Mutating a minibinder against the putative N-acetyltransferase YafP from Planctomycetales

Target sequence: MPDVVPHIRRAQPQECTTISALGIRSKSHWNYSSQMMATFRSELTLLAEDIQKRRVYVVTIDNTIVGYYSLREIDSKAIELEHLFVDPDYLKRGYGSQMFHHAMEVIKSKGFSRLVIQSDPNASGFYEKLGIPLVKKISSSIPGRSIPCFEKILQTD

Starting binder: SEEEARIRAIEAAFAQMTPEELDRYVEEVMPGLKVSGIKNPRKRRRYVARALLAFLAQRPDRRDRQ

Structure prediction before any mutation:
């Protein structure tokens, strides 16, 4: 048994600033230009009300938030894994995979049958390794940038 | 008002931060925002909260979430 066991729980609304900063740090790990990061910051900033409205979960080590994910309902059957970020200082420790598997359990427990993911191109390998089919690429508002879209049909009993 | 309630909620979150933590947050989220001329901590938090709502109001359609 490892000495350090991560804990995954619902985010609290007052954690929105920590969560936002973590997402921005994680995105900036890909060495995007400052101009591109300016575009990403507004989309990665969460308010307390966003935490309340969405299904947001954090992974903690000794009460320190080291990653988070969020889910956005598309309709009664389909849900998006909207964000999945690990603090760059905690990469390569399996937390991304652990959050993904936790998210799958949440999604199934709520009766959703279709998962949608719009991934950063730099993270597409993560979803490919998890066996999630790439179904299309869509245009970004940033010229020359395409967003890989993954979808998975979740089996019922 | 709804906007005033949102500003107060943001200010409350900022009040949980040290001044250094707030400055770092501003640098990470709104790096062009100048806050050094506002010495009063409550006025600084309110200024940043208003700026943050204006910043998020400019947010376009969903584009690059991950």
């Amino acid at each position: 048994m490892p000495d350090v066991v991560p804990h995954i729980r619902r985010a609290q609304p007052q954690e929105c600033t920590t969560i936002s900063a973590l997402g921005i740090r994680s995105k900036s790990h890909w060495n995007y230009s400052s101009q591109m990061m300016a575009t990403f910051r507004s989309e990665l900033t969460l308010l307390a009300e966003d935490i309340q409205k969405r299904r947001v979960y954090v992974v903690t080590i000794d009460n320190t938030i080291v990653g988070y994910y969020s889910l956005r309902e598309i309709d009664s059957k389909a849900i998006e894994l909207e964000h999945l970020f690990v603090d760059p200082d905690y990469l390569k420790r399996g937390y991304g995979s652990q959050m993904f598997h936790h998210a799958m359990e949440v999604i199934k427990s709520k009766g959703f049958s279709r998962l949608v993911i719009q991934s950063d191109p730099n993270a597409s390998g993560f979803y490919e390794k998890l066996g999630i089919p790439l179904v299309k690429k869509i245009s970004s508002s940033i010229p020359g940038r395409s967003i890989p879209c993954f979808e998975k049909i979740l089996q019922t009993d | 008002s709804e906007e005033e309630a949102r500003i107060r909620a943001i200010e409350a979150a900022f009040a949980q931060m040290t001044p250094e933590e707030l400055d770092r947050y501003v640098e990470e989220v709104m790096p062009g925002l100048k806050v050094s001329g506002i010495k009063n901590p409550r006025k600084r938090r309110r200024y940043v909260a208003r700026a943050l709502l204006a910043f998020l109001a400019q947010r376009p359609d969903r584009r690059d979430r991950q």

Nothing here is measured in the laboratory; all structures and binding effects are computed predictions.

How does the binder mutant combining p.Pro31Glu, p.Leu52Ile, p.Arg62Gly and p.Arg65Asp look for binding? Poor: predicted binding falls far below the starting design, which remains the baseline. There, Pro31 rests on target Arg41, Leu52 meets Leu47, and Arg62 only grazes Glu43. Arg65 forms a salt bridge with target Glu80 and lies against Glu82, so an aspartate might be repelled. The mutant has no dependable modelled position, however, and no single mutation can be blamed.

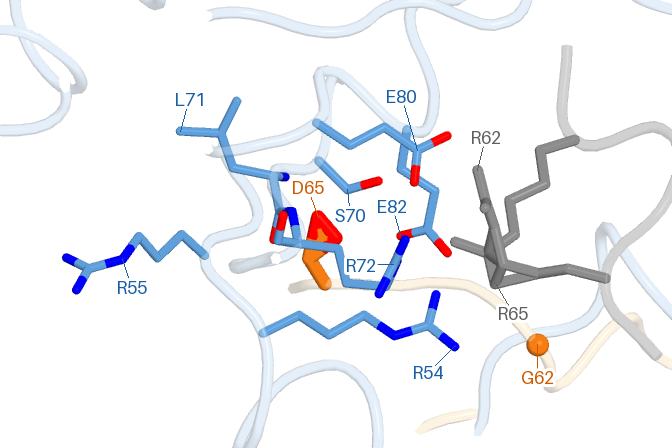
The binder's p.Arg65Asp and p.Arg62Gly, overlaid on the earlier pose near target Arg72, Glu80 and Glu82, with old side chains gray, new ones orange and target residues blue. Throughout, dashed lines are the polar contacts of just the one model drawn; the text counts only contacts that most of the models share.

Is the mutant with p.Tyr25Phe, p.Leu53Glu, p.Leu56Ile and p.Asp64Asn affinity-enhancing, affinity-reducing or neutral? Strongly affinity-reducing, by prediction, with no settled binding mode. In the baseline, Tyr25 touches target Thr17, Leu53 brushes Leu47, and Leu56 sits against Ser42, Thr45 and Leu47. Placing a charge by that greasy leucine of the target could be costly, as could neutralizing Asp64, which pairs with target Arg145.

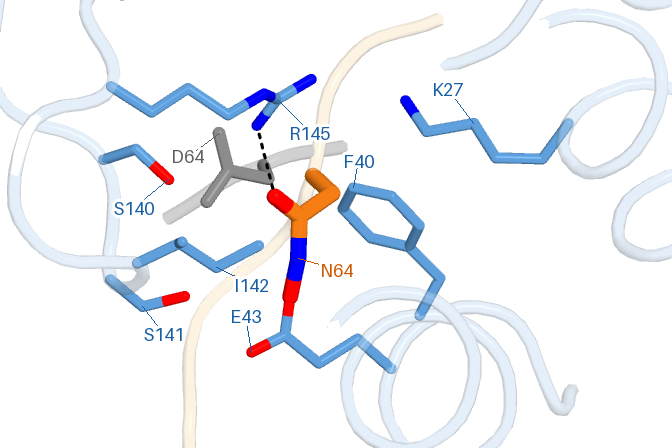
The binder's p.Asp64Asn near target Phe40, Glu43, Ser140 and Arg145.

True or false: would p.Val29Tyr, p.Arg62Asn, p.Arg65Ser and p.Gln66Asn together outperform the baseline? False; the mutant is predicted to do far worse and cannot be placed reliably. Tyrosine may be too bulky where Val29 meets target Ile24. In the binder's tail, serine cannot reproduce Arg65's salt bridge to Glu80, and asparagine shortens the side chain that touches Ser119. These effects cannot be separated.

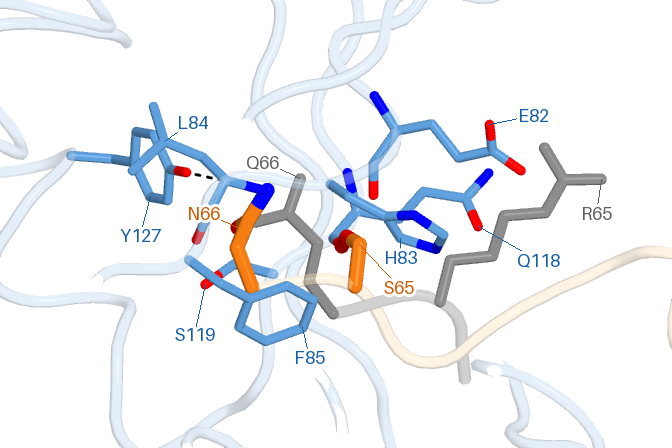
The binder's p.Gln66Asn and p.Arg65Ser near target Glu82, Gln118 and Ser119.

After p.Phe55Gln, does the binder hold the target more or less avidly? Less avidly, the prediction suggests. Phe55, in the binder's third helix, lays its ring against target Arg41 and Ser42. A flexible, polar glutamine probably replaces that broad surface poorly in this setting, though the mutant's position is too uncertain to tell.

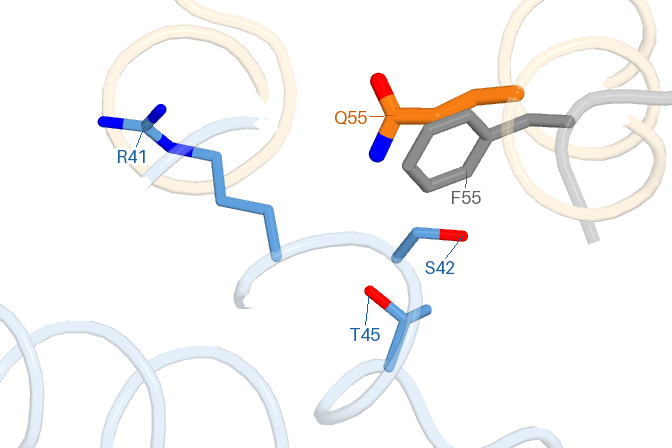
The binder's p.Phe55Gln beside target Arg41, Ser42 and Thr45.

Plainly put, does p.Asp64Arg help or harm? It harms predicted binding. Asp64, in the tail, touches target Phe40, hydrogen-bonds to Ser140 and forms a salt bridge with Arg145. With the tail arranged this way, arginine would face another positive charge. That is a plausible cause, although no trustworthy pose emerges to confirm it.

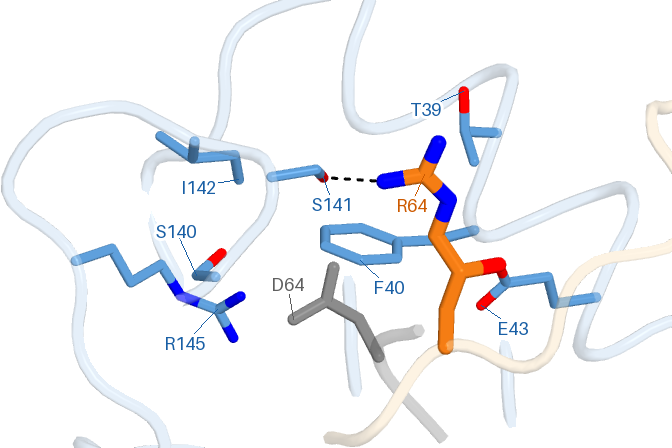
The binder's p.Asp64Arg near target Phe40, Ser140 and Arg145.

Will p.Arg6Asn, p.Met30Leu, p.Ser36Lys and p.Phe55Gln let the binder engage the target more strongly? No, much less strongly in the prediction, and without a clear placement. Met30 and Ser36 are loop residues with no lasting hold on the target. The mutant does give up Arg6's salt bridge to target Glu49 and the Phe55 ring, whose replacement is already unfavorable alone.

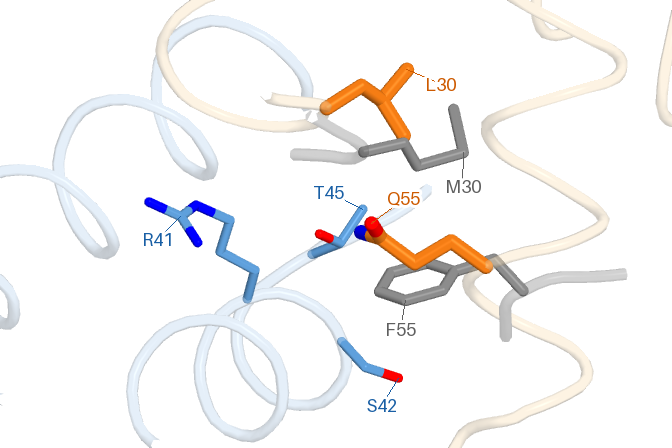
The binder's p.Phe55Gln and p.Met30Leu, with target Arg41, Ser42 and Thr45.

How does p.Ala13Ile look for binding? Promising: predicted binding improves greatly, and this mutant becomes the baseline. Ala13, in the first helix, hardly reaches target Cys16 and Thr17, whereas isoleucine packs against Gln14. The larger nonpolar side chain seems to fill spare room and reseat the binder a little. Binder Glu28 now meets Ala21 and Ile24, and Arg59 hydrogen-bonds to the backbone of Thr45, although Val29 loses touch with Ile24.

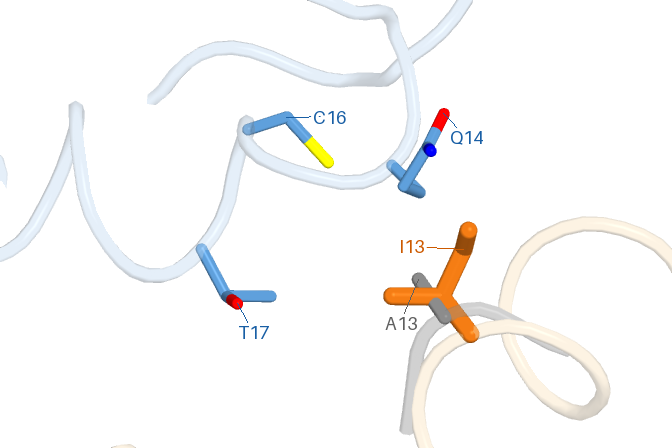
The binder's p.Ala13Ile beside target Gln14, Cys16 and Thr17.

Do p.Pro31Tyr, p.Arg62Lys, p.Arg63Asn and p.Gln66Arg together enhance affinity, reduce it or leave it alone? They sharply reduce predicted affinity, leaving the pose unresolved. Arg62 and Arg63 only skim target Glu43 in the baseline, so the likelier suspects are the other positions. Pro31 rests on target Arg41, and Gln66 nestles among Glu82, His83 and Tyr127, hydrogen-bonding to the tyrosine and to the backbone of Leu81. Larger residues may fit neither spot.

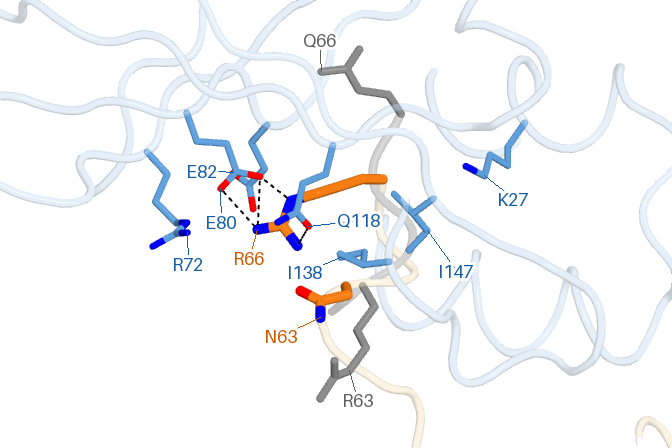
The binder's p.Gln66Arg and p.Arg63Asn near target Lys27, Glu80 and Glu82.

True or false: would p.Arg6Asn alone beat the baseline? False; it is expected to underperform by a wide margin. Arg6 reaches from the first helix to form a salt bridge with target Glu49. Short, uncharged asparagine keeps no stable contact with the target, and distant Gln66 also loses its backbone hydrogen bond to target Lys27. The charge pair appears to be an important anchor.

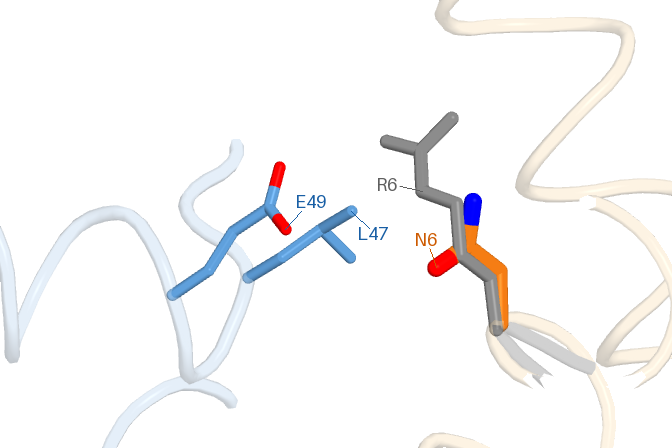
The binder's p.Arg6Asn near target Leu47 and Glu49.

With p.Arg6Ile instead, is binding more or less avid? Far less avid, it seems from the prediction, which finds no convincing pose. Isoleucine offers nonpolar surface near target Leu47 but cannot pair with Glu49. Since polar and nonpolar replacements both fare badly, arginine's charge and reach are probably what count.

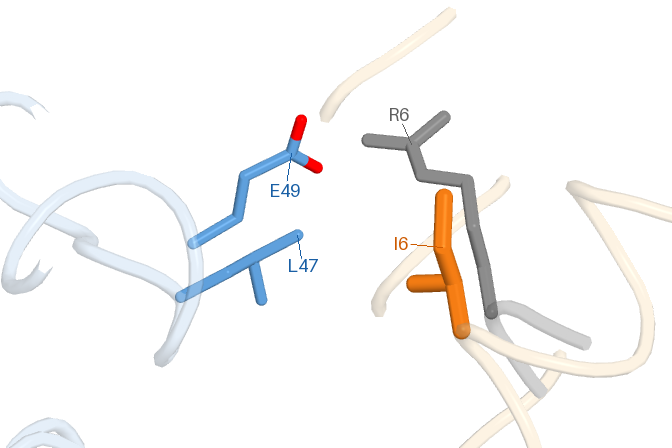
The binder's p.Arg6Ile near target Leu47 and Glu49.

Does combining p.Glu28Gln, p.Val29Lys, p.Asp64Thr and p.Arg65Gln help or harm? It does heavy harm to computed binding, and the pose becomes uncertain. Glutamine resembles Glu28 in shape, but lysine brings a charge where Val29 now meets target Thr45. The tail also forfeits the charges that pair Asp64 with target Arg145 and Arg65 with Glu80 and Glu82. Any of these could contribute.

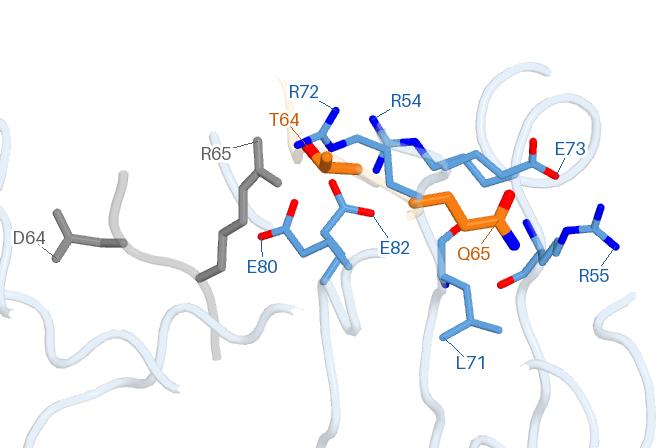
The binder's p.Arg65Gln and p.Asp64Thr, overlaid on the earlier pose near target Arg72, Glu80 and Glu82.

Will p.Glu28Ile let the binder engage the target more strongly? Yes, according to the prediction, and it joins Ile13 in the baseline. Glu28, in the second helix, holds a charged side chain against the target's nonpolar Ala21 and Ile24. Isoleucine keeps those contacts and the backbone hydrogen bond to Arg41, and adds packing against target Arg25, while binder Val29 regains Ile24. A hydrophobic residue likely suits this patch because it can be covered without stripping water from a charge.

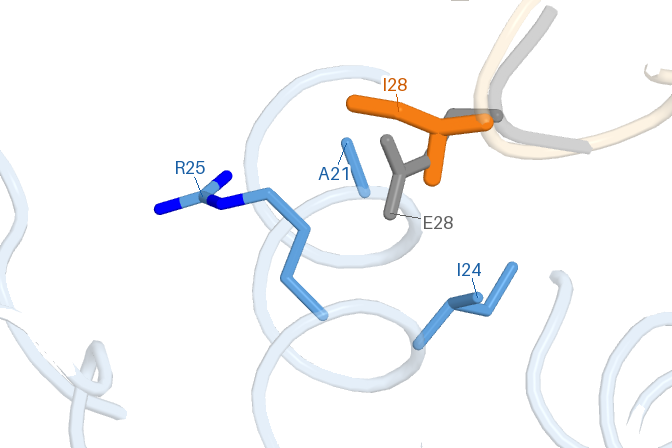
The binder's p.Glu28Ile beside target Ala21, Ile24 and Arg25.

How does p.Phe55Gln look on this baseline? Poor: predicted binding deteriorates severely. Where the ring lies against target Arg41 and Ser42, glutamine only grazes them and Thr45. Binder Val29 picks up Ala21, but Ile13 slips off Gln14 and Leu56 off Ser42, suggesting that the ring helps seat other parts of this interface.

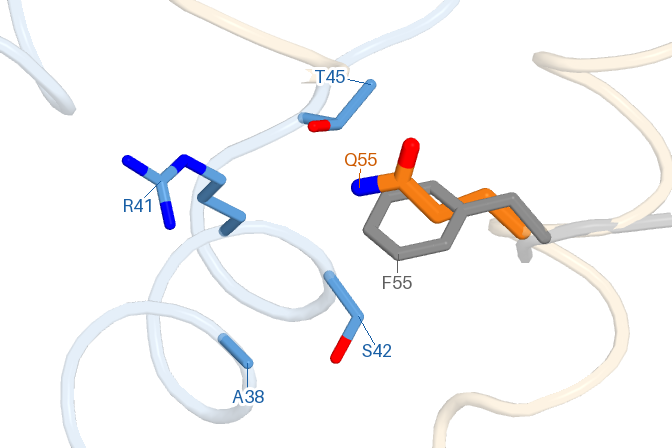
The binder's p.Phe55Gln near target Ala38, Arg41, Ser42 and Thr45.

Would you class p.Gln58Ala as affinity-enhancing, affinity-reducing or neutral? About neutral, as computed, so the baseline keeps Gln58. Neither side chain makes a persistent contact with the target from this point on the third helix, and trimming it presumably costs the interface little.

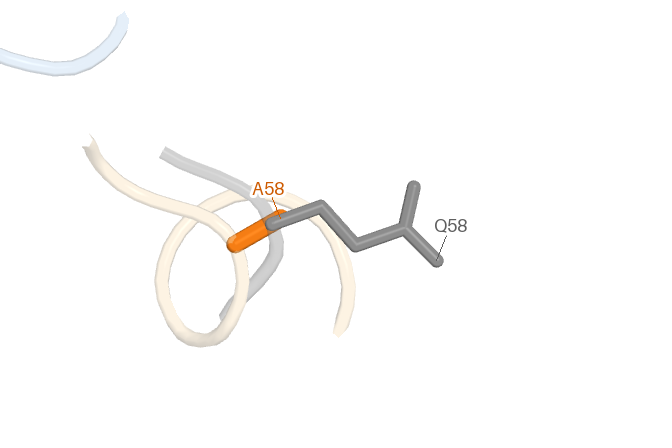
The binder's p.Gln58Ala, with no target residue near enough to draw.

True or false: would the mutant with p.Lys34Arg, p.Phe55Gln, p.Leu56Val and p.Asp64Arg outperform the baseline? True, it is predicted to bind better, and all four mutations are carried forward. The binder shifts on the target. Gln55 now packs against Ser42 and hydrogen-bonds to Thr45, while the smaller Val56 releases Ser42 but keeps Thr45 and Leu47. Arg64 abandons aspartate's partners Phe40, Ser140 and Arg145 and merely brushes Glu43; position 34 stays out of steady contact.

Elsewhere, binder Val29 gains Ala21, Leu52 gains Thr45 and Arg59 packs against Glu43, while the hydrogen bonds from Arg59 and Gln66 to the backbones of Ser42 and Leu81 disappear. Gln55 and Arg64 are each unfavorable alone on earlier baselines, so their effect appears to depend on context. Valine may make room for the shift, but no mutant isolates it.

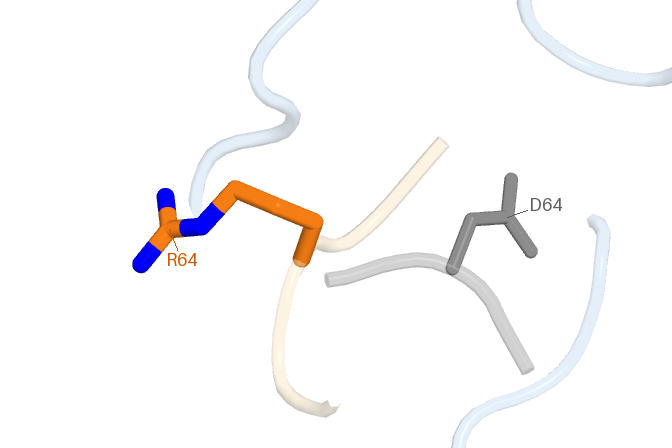
The binder's p.Asp64Arg, with the old binder overlaid on the new pose and no target residue near enough to draw.

After p.Pro31Gln, does the binder bind more or less avidly? Much less avidly, by prediction, and with no reliable pose, so proline stays. Pro31 sits in the loop after the second helix and rests against target Arg41. Its ring both supplies a compact nonpolar surface and restrains the backbone, and glutamine probably loses both benefits.

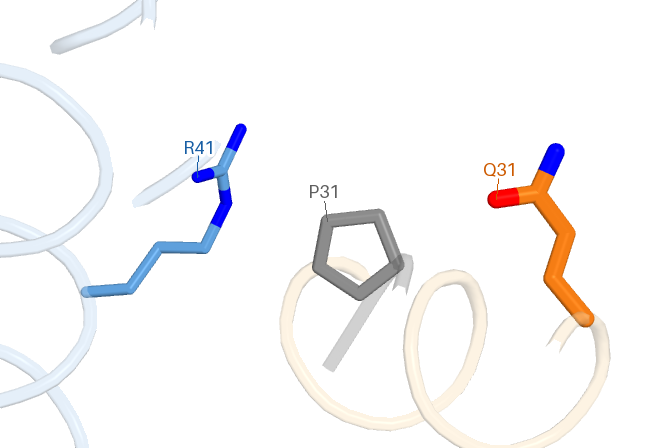
The binder's p.Pro31Gln, overlaid on the earlier pose beside target Arg41.

The best design overall carries p.Ala13Ile, p.Glu28Ile, p.Lys34Arg, p.Phe55Gln, p.Leu56Val and p.Asp64Arg. It is predicted to bind far better than the starting design, with a confidently modelled interface.

Final binder: SEEEARIRAIEAIFAQMTPEELDRYVEIVMPGLRVSGIKNPRKRRRYVARALLAQVAQRPDRRRRQ

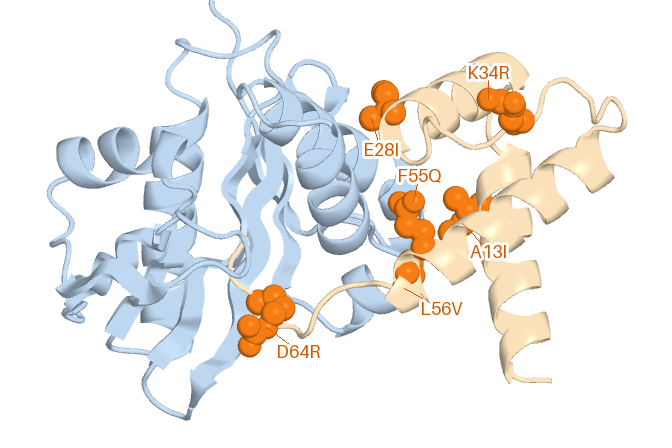
The whole final complex, with the target pale blue, the binder pale orange and side chains that differ from the start as orange spheres.

What does this target want from a binder? The predictions favor nonpolar packing along the target helix running from Gln14 to Arg25, with isoleucine at binder positions 13 and 28, supported by Phe14, Met17, Tyr25 and Val29. Binder Ile10, Leu52 and Val56 cover target Leu47. The predictions also favor arginine at binder position 6 to pair with Glu49, and proline at 31 against Arg41. In the final model, binder Arg59 adds a salt bridge to Asp50, and the tail has moved so that Arg65 hydrogen-bonds to Gln118 and Gln66 lies against Phe40 and Glu43.

Binder position 55 does best as phenylalanine unless glutamine arrives with Val56, Arg64 and Arg34, the combination in which it hydrogen-bonds to Thr45. The predictions argue against introducing Gln55 or Arg64 alone, removing the charge at position 6, replacing Pro31, or keeping a charged glutamate against the target's Ala21 and Ile24.